# Substitutions in a minibinder against a YkoP-like protein

The target is a YkoP-like domain-containing protein from Bacillales.

Target sequence: MKMSKIIHAWSILDKLYFRCSRLEFVDEQRDNIFRVRLLTYRGPSLSFEDGTTIQSSDLLLKIHLHNYRLMKEMESIDHDIKRALYVYQRVKQSLPGLAHFFVNHPQCDDIKALLGITVLNRGVKPLGFQVSKISNPAYRTLKGWFQLPMMMLLQPHKRLTLLKKGPLAPNYLMMTKEQLVNRYFKVK

Starting binder: MKIKFTEEEIEALSKNFYDLDTSFANKKEFKKEKKKFLKFLKENPKILKKLELVFKIIFEEEE

Backbone model:
């Protein structure tokens, strides 16, 4: 196996995903680990502890990790636990920049929340995320296959094992506008 | 150079993928978009083969 071929294949997949999902970067220097897009919510009504409610047709900001960049940044990290901690720290470091992007967005008044889809449920709640289940099993299964690149980032030596397990069961990961702004926009 | 997508191929993929990705577990909408995307892949075997090759490289050379 040649790691350079695998990295090249991931760069192709990342370019396709970026284009096909119509993502944009959070900052001009492209240092933030999030990429985002606007998204019209079409699911059932959601209520949050801070009083935020989300209805069908409400506007959300869908968040995606820049997996290819994380892979390149973690090239010298060979321990699975250290890789998971690195990703957690990069997410935490990037939330203030995401909050600034959100506040300065032309449609800030209309966007209600962040939305992500992930199998990584532990450790994100202290950052202000709320986890909810994806109700449609077929859609959840499809999105579970999209999580394989993230799991391969965290466990680079177990790629075949991850594939043989089949699709993972992801959840929605959400943070309201109020939580994002209160926690991350007025740092200092 | 075996694995290169043209801009036309990328745009076609994007149009067919975006609606599936945004169907949000709405059961009727997801079923419709899934069927449409699978039909798109069957009608575009060159695109499908390129995608399969990318995944093969990622998943097959360990162990």
């Amino acid at each position: 196996m040649k790691m350079s071929k695998i990295i090249h294949a991931w760069s192709i997949l990342d370019k396709l995903y970026f284009r096909c999902s119509r993502l944009e970067f959070v900052d001009e220097q492209r240092d933030n680990i999030f990429r985002v897009r606007l998204l019209t919510y079409r699911g059932p009504s959601l209520s949050f502890e801070d009083g935020t409610t989300i209805q069908s047709s409400d506007l959300l900001l869908k968040i995606h990790l820049h997996n290819y960049r994380l892979m390149k940044e973690m090239e010298s990290i060979d321990h699975d636990i250290k890789r998971a901690l690195y990703v957690y720290q990069r997410v935490k470091q990037s939330l203030p920049g995401l909050a600034h992007f959100f506040v300065n967005h032309p449609q800030c008044d209309d966007i209600k929340a962040l939305l992500g889809i992930t199998v990584l449920n532990r450790g994100v709640k202290p950052l202000g995320f709320q986890v909810s289940k994806i109700s449609n099993p077929a859609y959840r299964t499809l999105k579970g296959w999209f999580q394989l690149p993230m799991m391969m980032l965290l466990q680079p030596h177990k790629r075949l094992t991850l594939l043989k397990k089949g699709p993972l069961a992801p959840n929605y990961l959400m943070m309201t506008k109020e939580q994002l702004v209160n926690r991350y926009f007025k740092v200092k | 150079m075996k694995i290169k997508f043209t801009e036309e191929e990328i745009e076609a993929l994007s149009k067919n993928f975006y609606d599936l990705d945004t169907s949000f577990a709405n059961k009727k909408e997801f079923k419709k978009e899934k069927k449409k995307f699978l039909k798109f892949l069957k009608e575009n075997p060159k695109i499908l083969k390129k995608l399969e090759l990318v995944f093969k490289i990622i998943f097959e050379e360990e162990e």

All structures and binding effects here come from computer prediction, so they are informed guesses rather than measurements.

## p.Phe5Trp

The binder's Phe5 sits in a loop, resting against target Ile12 and Leu16. When it comes to p.Phe5Trp, predicted binding gets much worse. Tryptophan keeps Leu16 but loses Ile12, and elsewhere binder Phe24 leaves target Tyr41. The larger ring probably fits this hydrophobic patch poorly. The starting design remains the template, the best design so far.

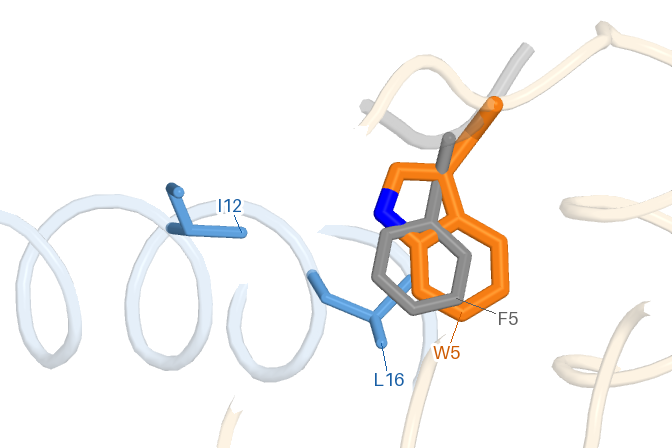
p.Phe5Trp near target Ile12 and Leu16, with the old side chain gray, the new one orange and target residues blue. Throughout, dashed lines are the polar contacts of just the one model drawn; the text goes by what most predictions agree on, which may be fewer bonds.

## p.Ala25Pro

Ala25, in a binder loop, only grazes target Tyr172. Modelled engagement of the target by this mutant is about unchanged. Proline lies against target Arg42 and Gly43, so the loop seems to tolerate its rigid ring without profiting from it. The template keeps alanine.

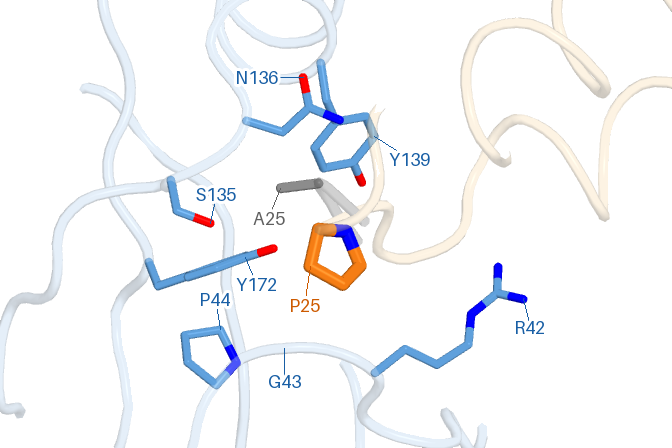
p.Ala25Pro near target Arg42, Gly43 and Tyr172.

## p.Glu61Leu

Glu61, in the binder's tail, makes no lasting contact with the target. The mutant's affinity is estimated to be higher than the template's. Leucine reaches target Leu163, and binder Glu29 now leans on target Arg42. Trading an idle charge for a hydrophobic contact likely explains the gain, and this mutant becomes the template.

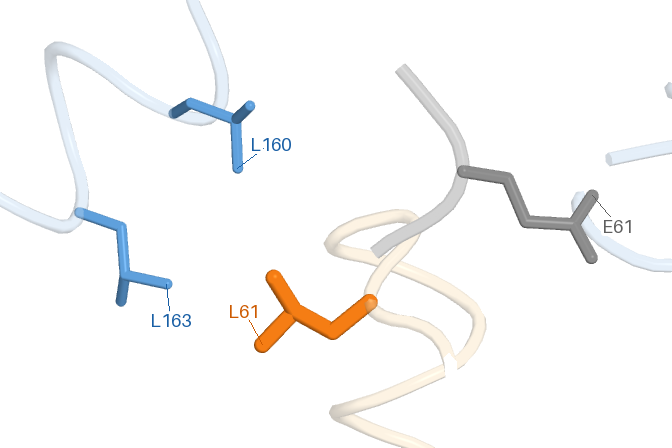
p.Glu61Leu near target Leu160 and Leu163, with the old binder laid onto the new pose.

## p.Thr22Glu

Thr22, in the binder's first helix, touches target Leu39. As for p.Thr22Glu, it is predicted to bind more loosely than the template. Glutamate forms a salt bridge with target Arg37, but binder Asp21 loses its backbone hydrogen bond to target Tyr139. Asp21 already pairs with Arg37, so another acid may add little while disturbing its neighbour. Threonine stays.

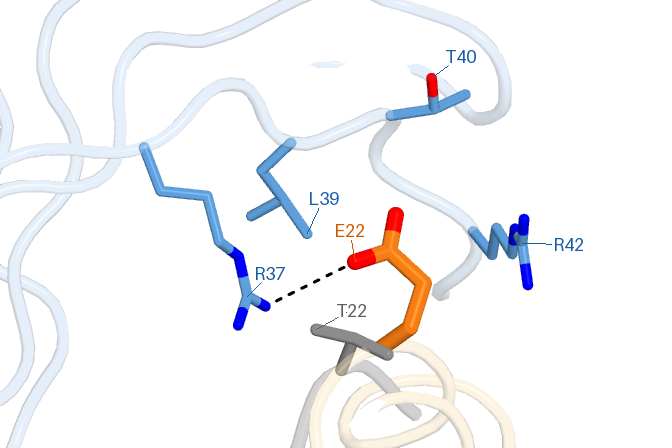
p.Thr22Glu near target Arg37 and Leu39.

## p.Ala25Val + p.Phe59Glu + p.Leu61Tyr

Binder Ala25 skims the target around Pro44 and Tyr172. Phe59, in the third helix, nestles against target Leu148, Met152 and Leu163, and Leu61 shares that last partner. With these substitutions, computed binding gets much worse.

The binder shifts position: Val25 makes only glancing contacts, Glu59 finds no stable partner, and Tyr61 moves to target Met3 and Ile6. A charge facing a hydrophobic patch is a plausible culprit, though the substitutions cannot be judged separately. None is kept.

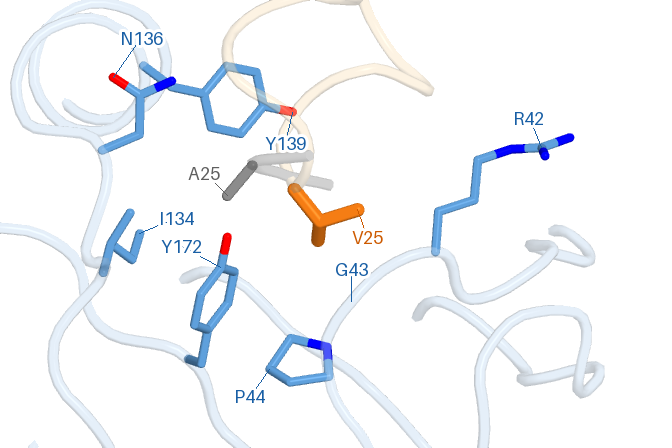
p.Ala25Val near target Arg42, Gly43, Pro44 and Tyr172.

## p.Leu61Val

The template's Leu61 rests on target Leu163. Predicted engagement wanes with valine in its place. Val61 hardly reaches Leu163, and binder Glu29 stops leaning on target Arg42. Valine is hydrophobic too, but is probably too short here, so leucine stays.

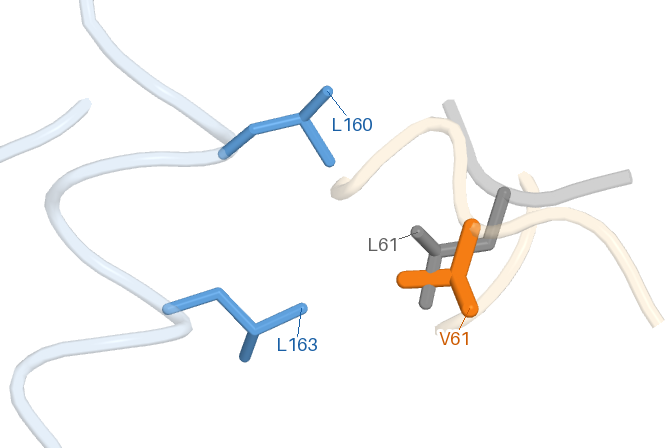
p.Leu61Val near target Leu160 and Leu163.

## p.Ser14Glu + p.Lys27Gly + p.Phe59Leu

In the binder's first helix, Ser14 touches target Cys20 and hydrogen-bonds to the backbone of Arg19. Lys27, in the second helix, brushes target Asn136, while Phe59 meets Leu148, Met152 and Leu163. This mutant's affinity is estimated to exceed the template's.

Glu14 keeps Cys20 and adds a salt bridge to target Arg22, Gly27 remains peripheral, and Leu59 fits against target Leu148, Pro149 and Met152. Binder Tyr18 and Asp21 also gain hydrogen bonds to target Arg37, though some contacts elsewhere lapse. The added charge pair and the preserved hydrophobic fit could both help. All three substitutions enter the template.

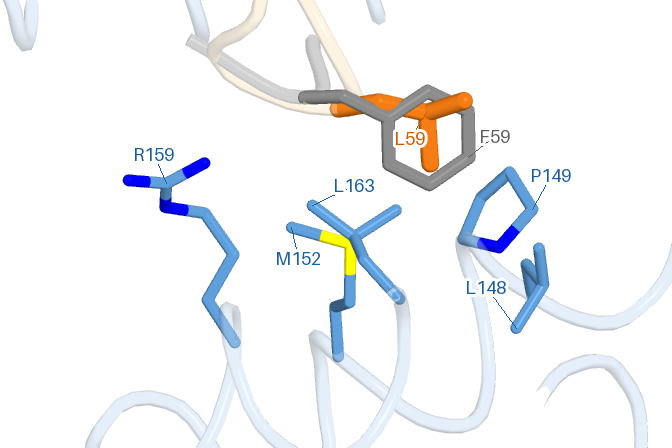
p.Phe59Leu near target Leu148, Pro149, Met152 and Leu163.

## p.Tyr18Phe + p.Thr22Glu + p.Ala25Gly

Binder Tyr18 lies along target Ser21, Arg22 and Arg37, and both it and Thr22 hydrogen-bond to Arg37. Ala25 touches target Tyr41. This combination is expected to bind more loosely than the template.

Phe18 keeps the packing but has no hydroxyl for the hydrogen bond, Glu22 again pairs with Arg37, and Gly25 leaves Tyr41. Binder Asp21 loses hydrogen bonds too. As with p.Thr22Glu alone, the extra salt bridge apparently fails to cover the losses. The template stands.

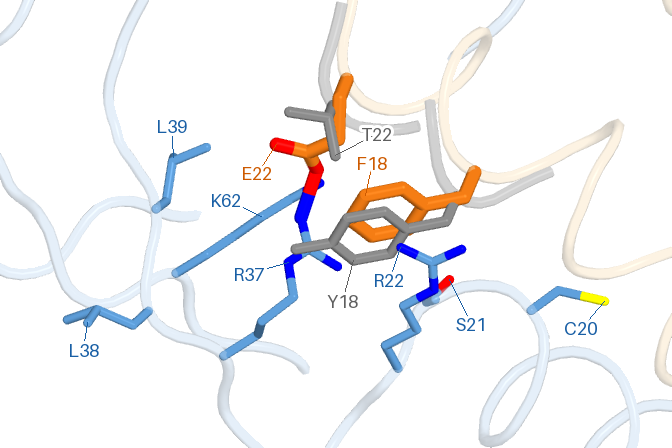
p.Tyr18Phe and p.Thr22Glu near target Ser21, Arg22 and Arg37.

## p.Asp21Glu + p.Phe55Tyr + p.Glu60Gly

Binder Asp21 forms salt bridges with target Arg37 and Lys62 and a hydrogen bond with Ser21. Phe55, in the third helix, touches target Leu13 and Phe146, while Glu60 in the tail pairs with Lys2 and Arg159. Here, predicted binding gets worse.

Glu21 keeps its salt bridges and adds target Lys143, but binder Tyr18 and Thr22 lose their hydrogen bonds to Arg37. Tyr55 lets go of Phe146, and Gly60 forfeits the tail's charge pairs. Any of these losses could matter, and the mutant is set aside.

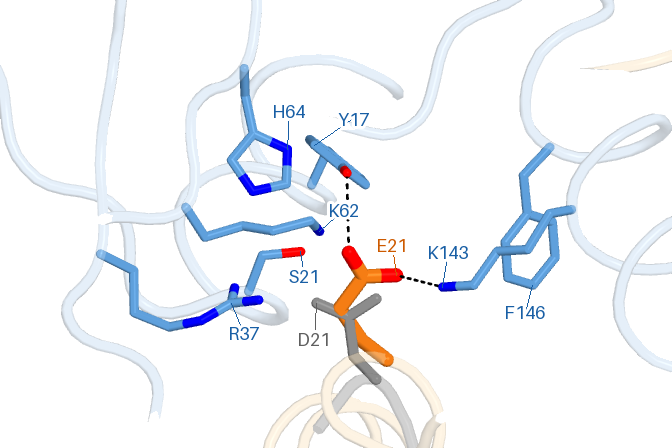
p.Asp21Glu near target Tyr17, Ser21, Arg37, Lys62 and Lys143.

## p.Glu7Val + p.Asp21Asn + p.Val54Pro

Glu7, in the binder's first helix, pairs with target Arg19, and Asp21 with Arg37 and Lys62. Val54, in the third helix, sits against target Ala9 and Ile12. Modelled engagement falls steeply.

The mutant cannot be placed reliably on the target, so its contacts are unknown. Removing the acids presumably costs their salt bridges, and proline may disrupt the helix. The template is unchanged.

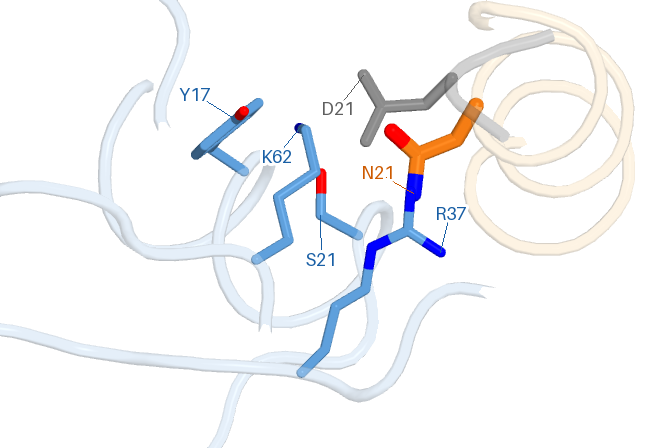
p.Asp21Asn near target Ser21, Arg37 and Lys62, with the mutant laid onto the template's pose.

## p.Ile10Val + p.Phe17Tyr + p.Glu29Arg

Along the binder's first helix, Ile10 touches target Arg19, and Phe17 touches target Tyr17 and Cys20. Glu29, in the second helix, pairs with target Arg42. The mutant's estimated affinity is lower than the template's.

Val10 retains Arg19, while the binder's new tyrosine swaps target Tyr17 for Phe146. Arg29 puts a positive charge beside Arg42. That repulsion is a likely contributor, along with hydrogen bonds lost by binder Tyr18 and Asp21. Nothing is carried forward.

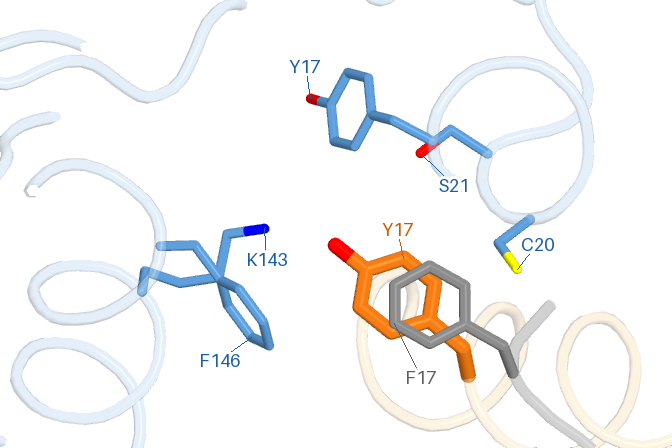
p.Phe17Tyr near target Tyr17, Cys20 and Phe146.

## p.Phe5Ser + p.Glu29Tyr + p.Leu59Val

Binder Phe5 covers target Ile12 and Leu16, Glu29 pairs with Arg42, and Leu59 meets Leu148, Pro149 and Met152. This trio is predicted to bind far more loosely than the template.

No trustworthy binding arrangement emerges. Smaller side chains probably leave both hydrophobic patches underfilled, and tyrosine cannot replace a salt bridge, but the share of each is unknown. The template holds.

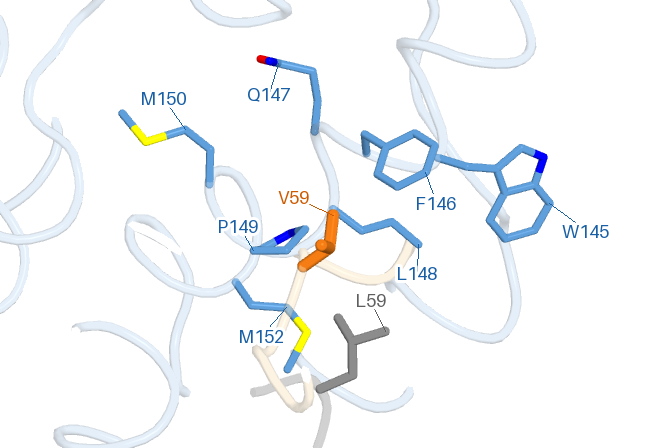
p.Leu59Val near target Leu148, Pro149 and Met152, with the mutant laid onto the template's pose.

## p.Tyr18Gln + p.Glu29Trp + p.Ile58Ser

Binder Tyr18 spans target Ser21, Arg22 and Arg37, and Glu29 pairs with Arg42. Ile58, in the third helix, tucks among target Ala9, Trp10, Leu13 and Pro149. When these change together, computed binding gets much worse.

Gln18 keeps only Arg22, Trp29 finds no consistent partner, and Ser58 is left with a backbone hydrogen bond to Trp10. Lost packing and the lost salt bridge probably add up. The mutant is dropped.

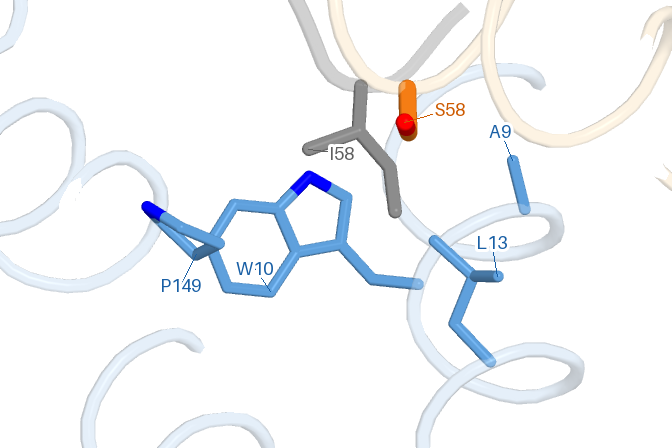
p.Ile58Ser near target Ala9, Trp10, Leu13 and Pro149.

## p.Asn26Ala + p.Phe30Leu + p.Ile58Glu

Asn26, in a binder loop, hydrogen-bonds to the backbone of target Arg42. Phe30, in the second helix, rests on target Ala138, Tyr139 and Leu142, while Ile58 fills the hydrophobic site by Trp10. Predicted engagement wanes sharply.

The mutant's position on the target is too uncertain to read contacts from. Burying a charge at position 58 would likely be costly, though the other substitutions may also hurt. The template stays.

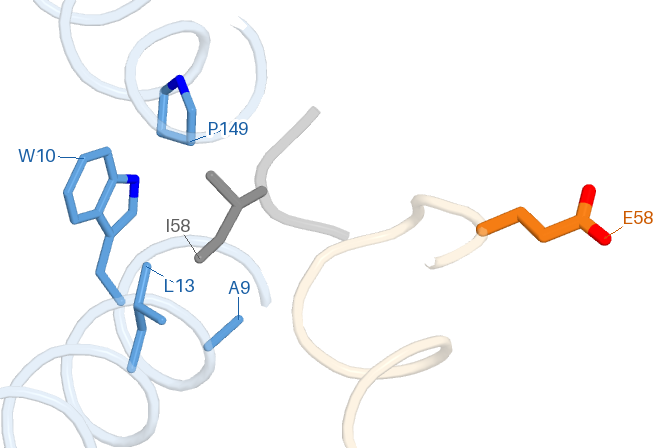
p.Ile58Glu near target Ala9, Trp10, Leu13 and Pro149, with the mutant laid onto the template's pose.

## p.Asp21Arg + p.Phe24Gly + p.Leu51Met

Binder Asp21 pairs with target Arg37 and Lys62. Phe24, in the following loop, is cradled by target Leu39, Lys62, Leu115, Ile117, Tyr139 and Tyr172. Leu51, in the third helix, grazes target Leu16. The mutant's affinity is estimated to be far below the template's.

Arg21 faces like charges on target Arg37, Lys62 and Lys143, Gly24 vacates the pocket, and Met51 has no persistent contact. Repulsion and the empty pocket are the probable causes. None of these substitutions is kept.

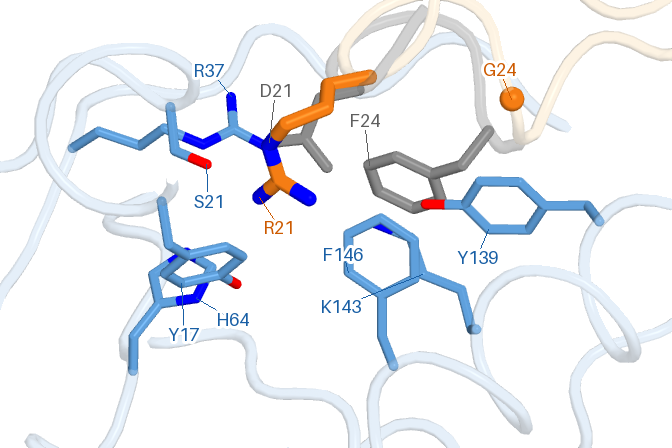
p.Asp21Arg and p.Phe24Gly near target Arg37, Tyr139 and Lys143.

## What this target wants from a binder

The best design overall carries p.Ser14Glu + p.Lys27Gly + p.Phe59Leu + p.Glu61Leu. It is predicted to bind far better than the starting design, with a confidently modelled interface.

Final binder: MKIKFTEEEIEALEKNFYDLDTSFANGKEFKKEKKKFLKFLKENPKILKKLELVFKIILELEE

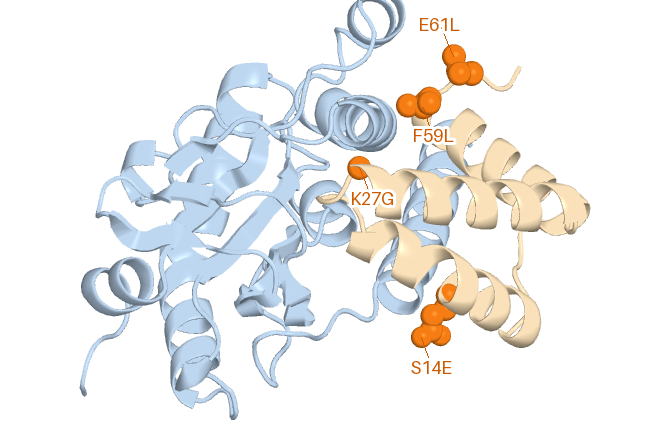
The final complex, with the target pale blue, the binder pale orange and side chains that differ from the start as orange spheres.

The predictions favor well-fitted hydrophobic side chains: binder Phe5 on target Ile12 and Leu16, Phe24 in the pocket around Leu115, Phe30 against Tyr139, and Ile58 and Leu59 by Trp10 and Met152. Binder Phe17, Val54 and Phe55 extend this packing. Leucine is preferred to glutamate or valine at position 61, although its contact with target Leu163 does not persist in the final model.

They also favor acids opposite the target's positive charges: binder Glu7 with Arg19, Glu14 with Arg22, Asp21 with Arg37 and Lys62, Glu29 with Arg42, and Glu60 with Lys2 and Arg159. Binder Tyr18 and Thr22 complement these with neutral hydrogen bonds to target Arg37.

On the evidence of single substitutions, the predictions disfavor tryptophan at binder position 5 and an extra acid at 22. Less certainly, because they appear only in combinations, they argue against arginine at 21 or 29, glycine at 24, proline at 54, serine at 58 and glutamate at 58 or 59.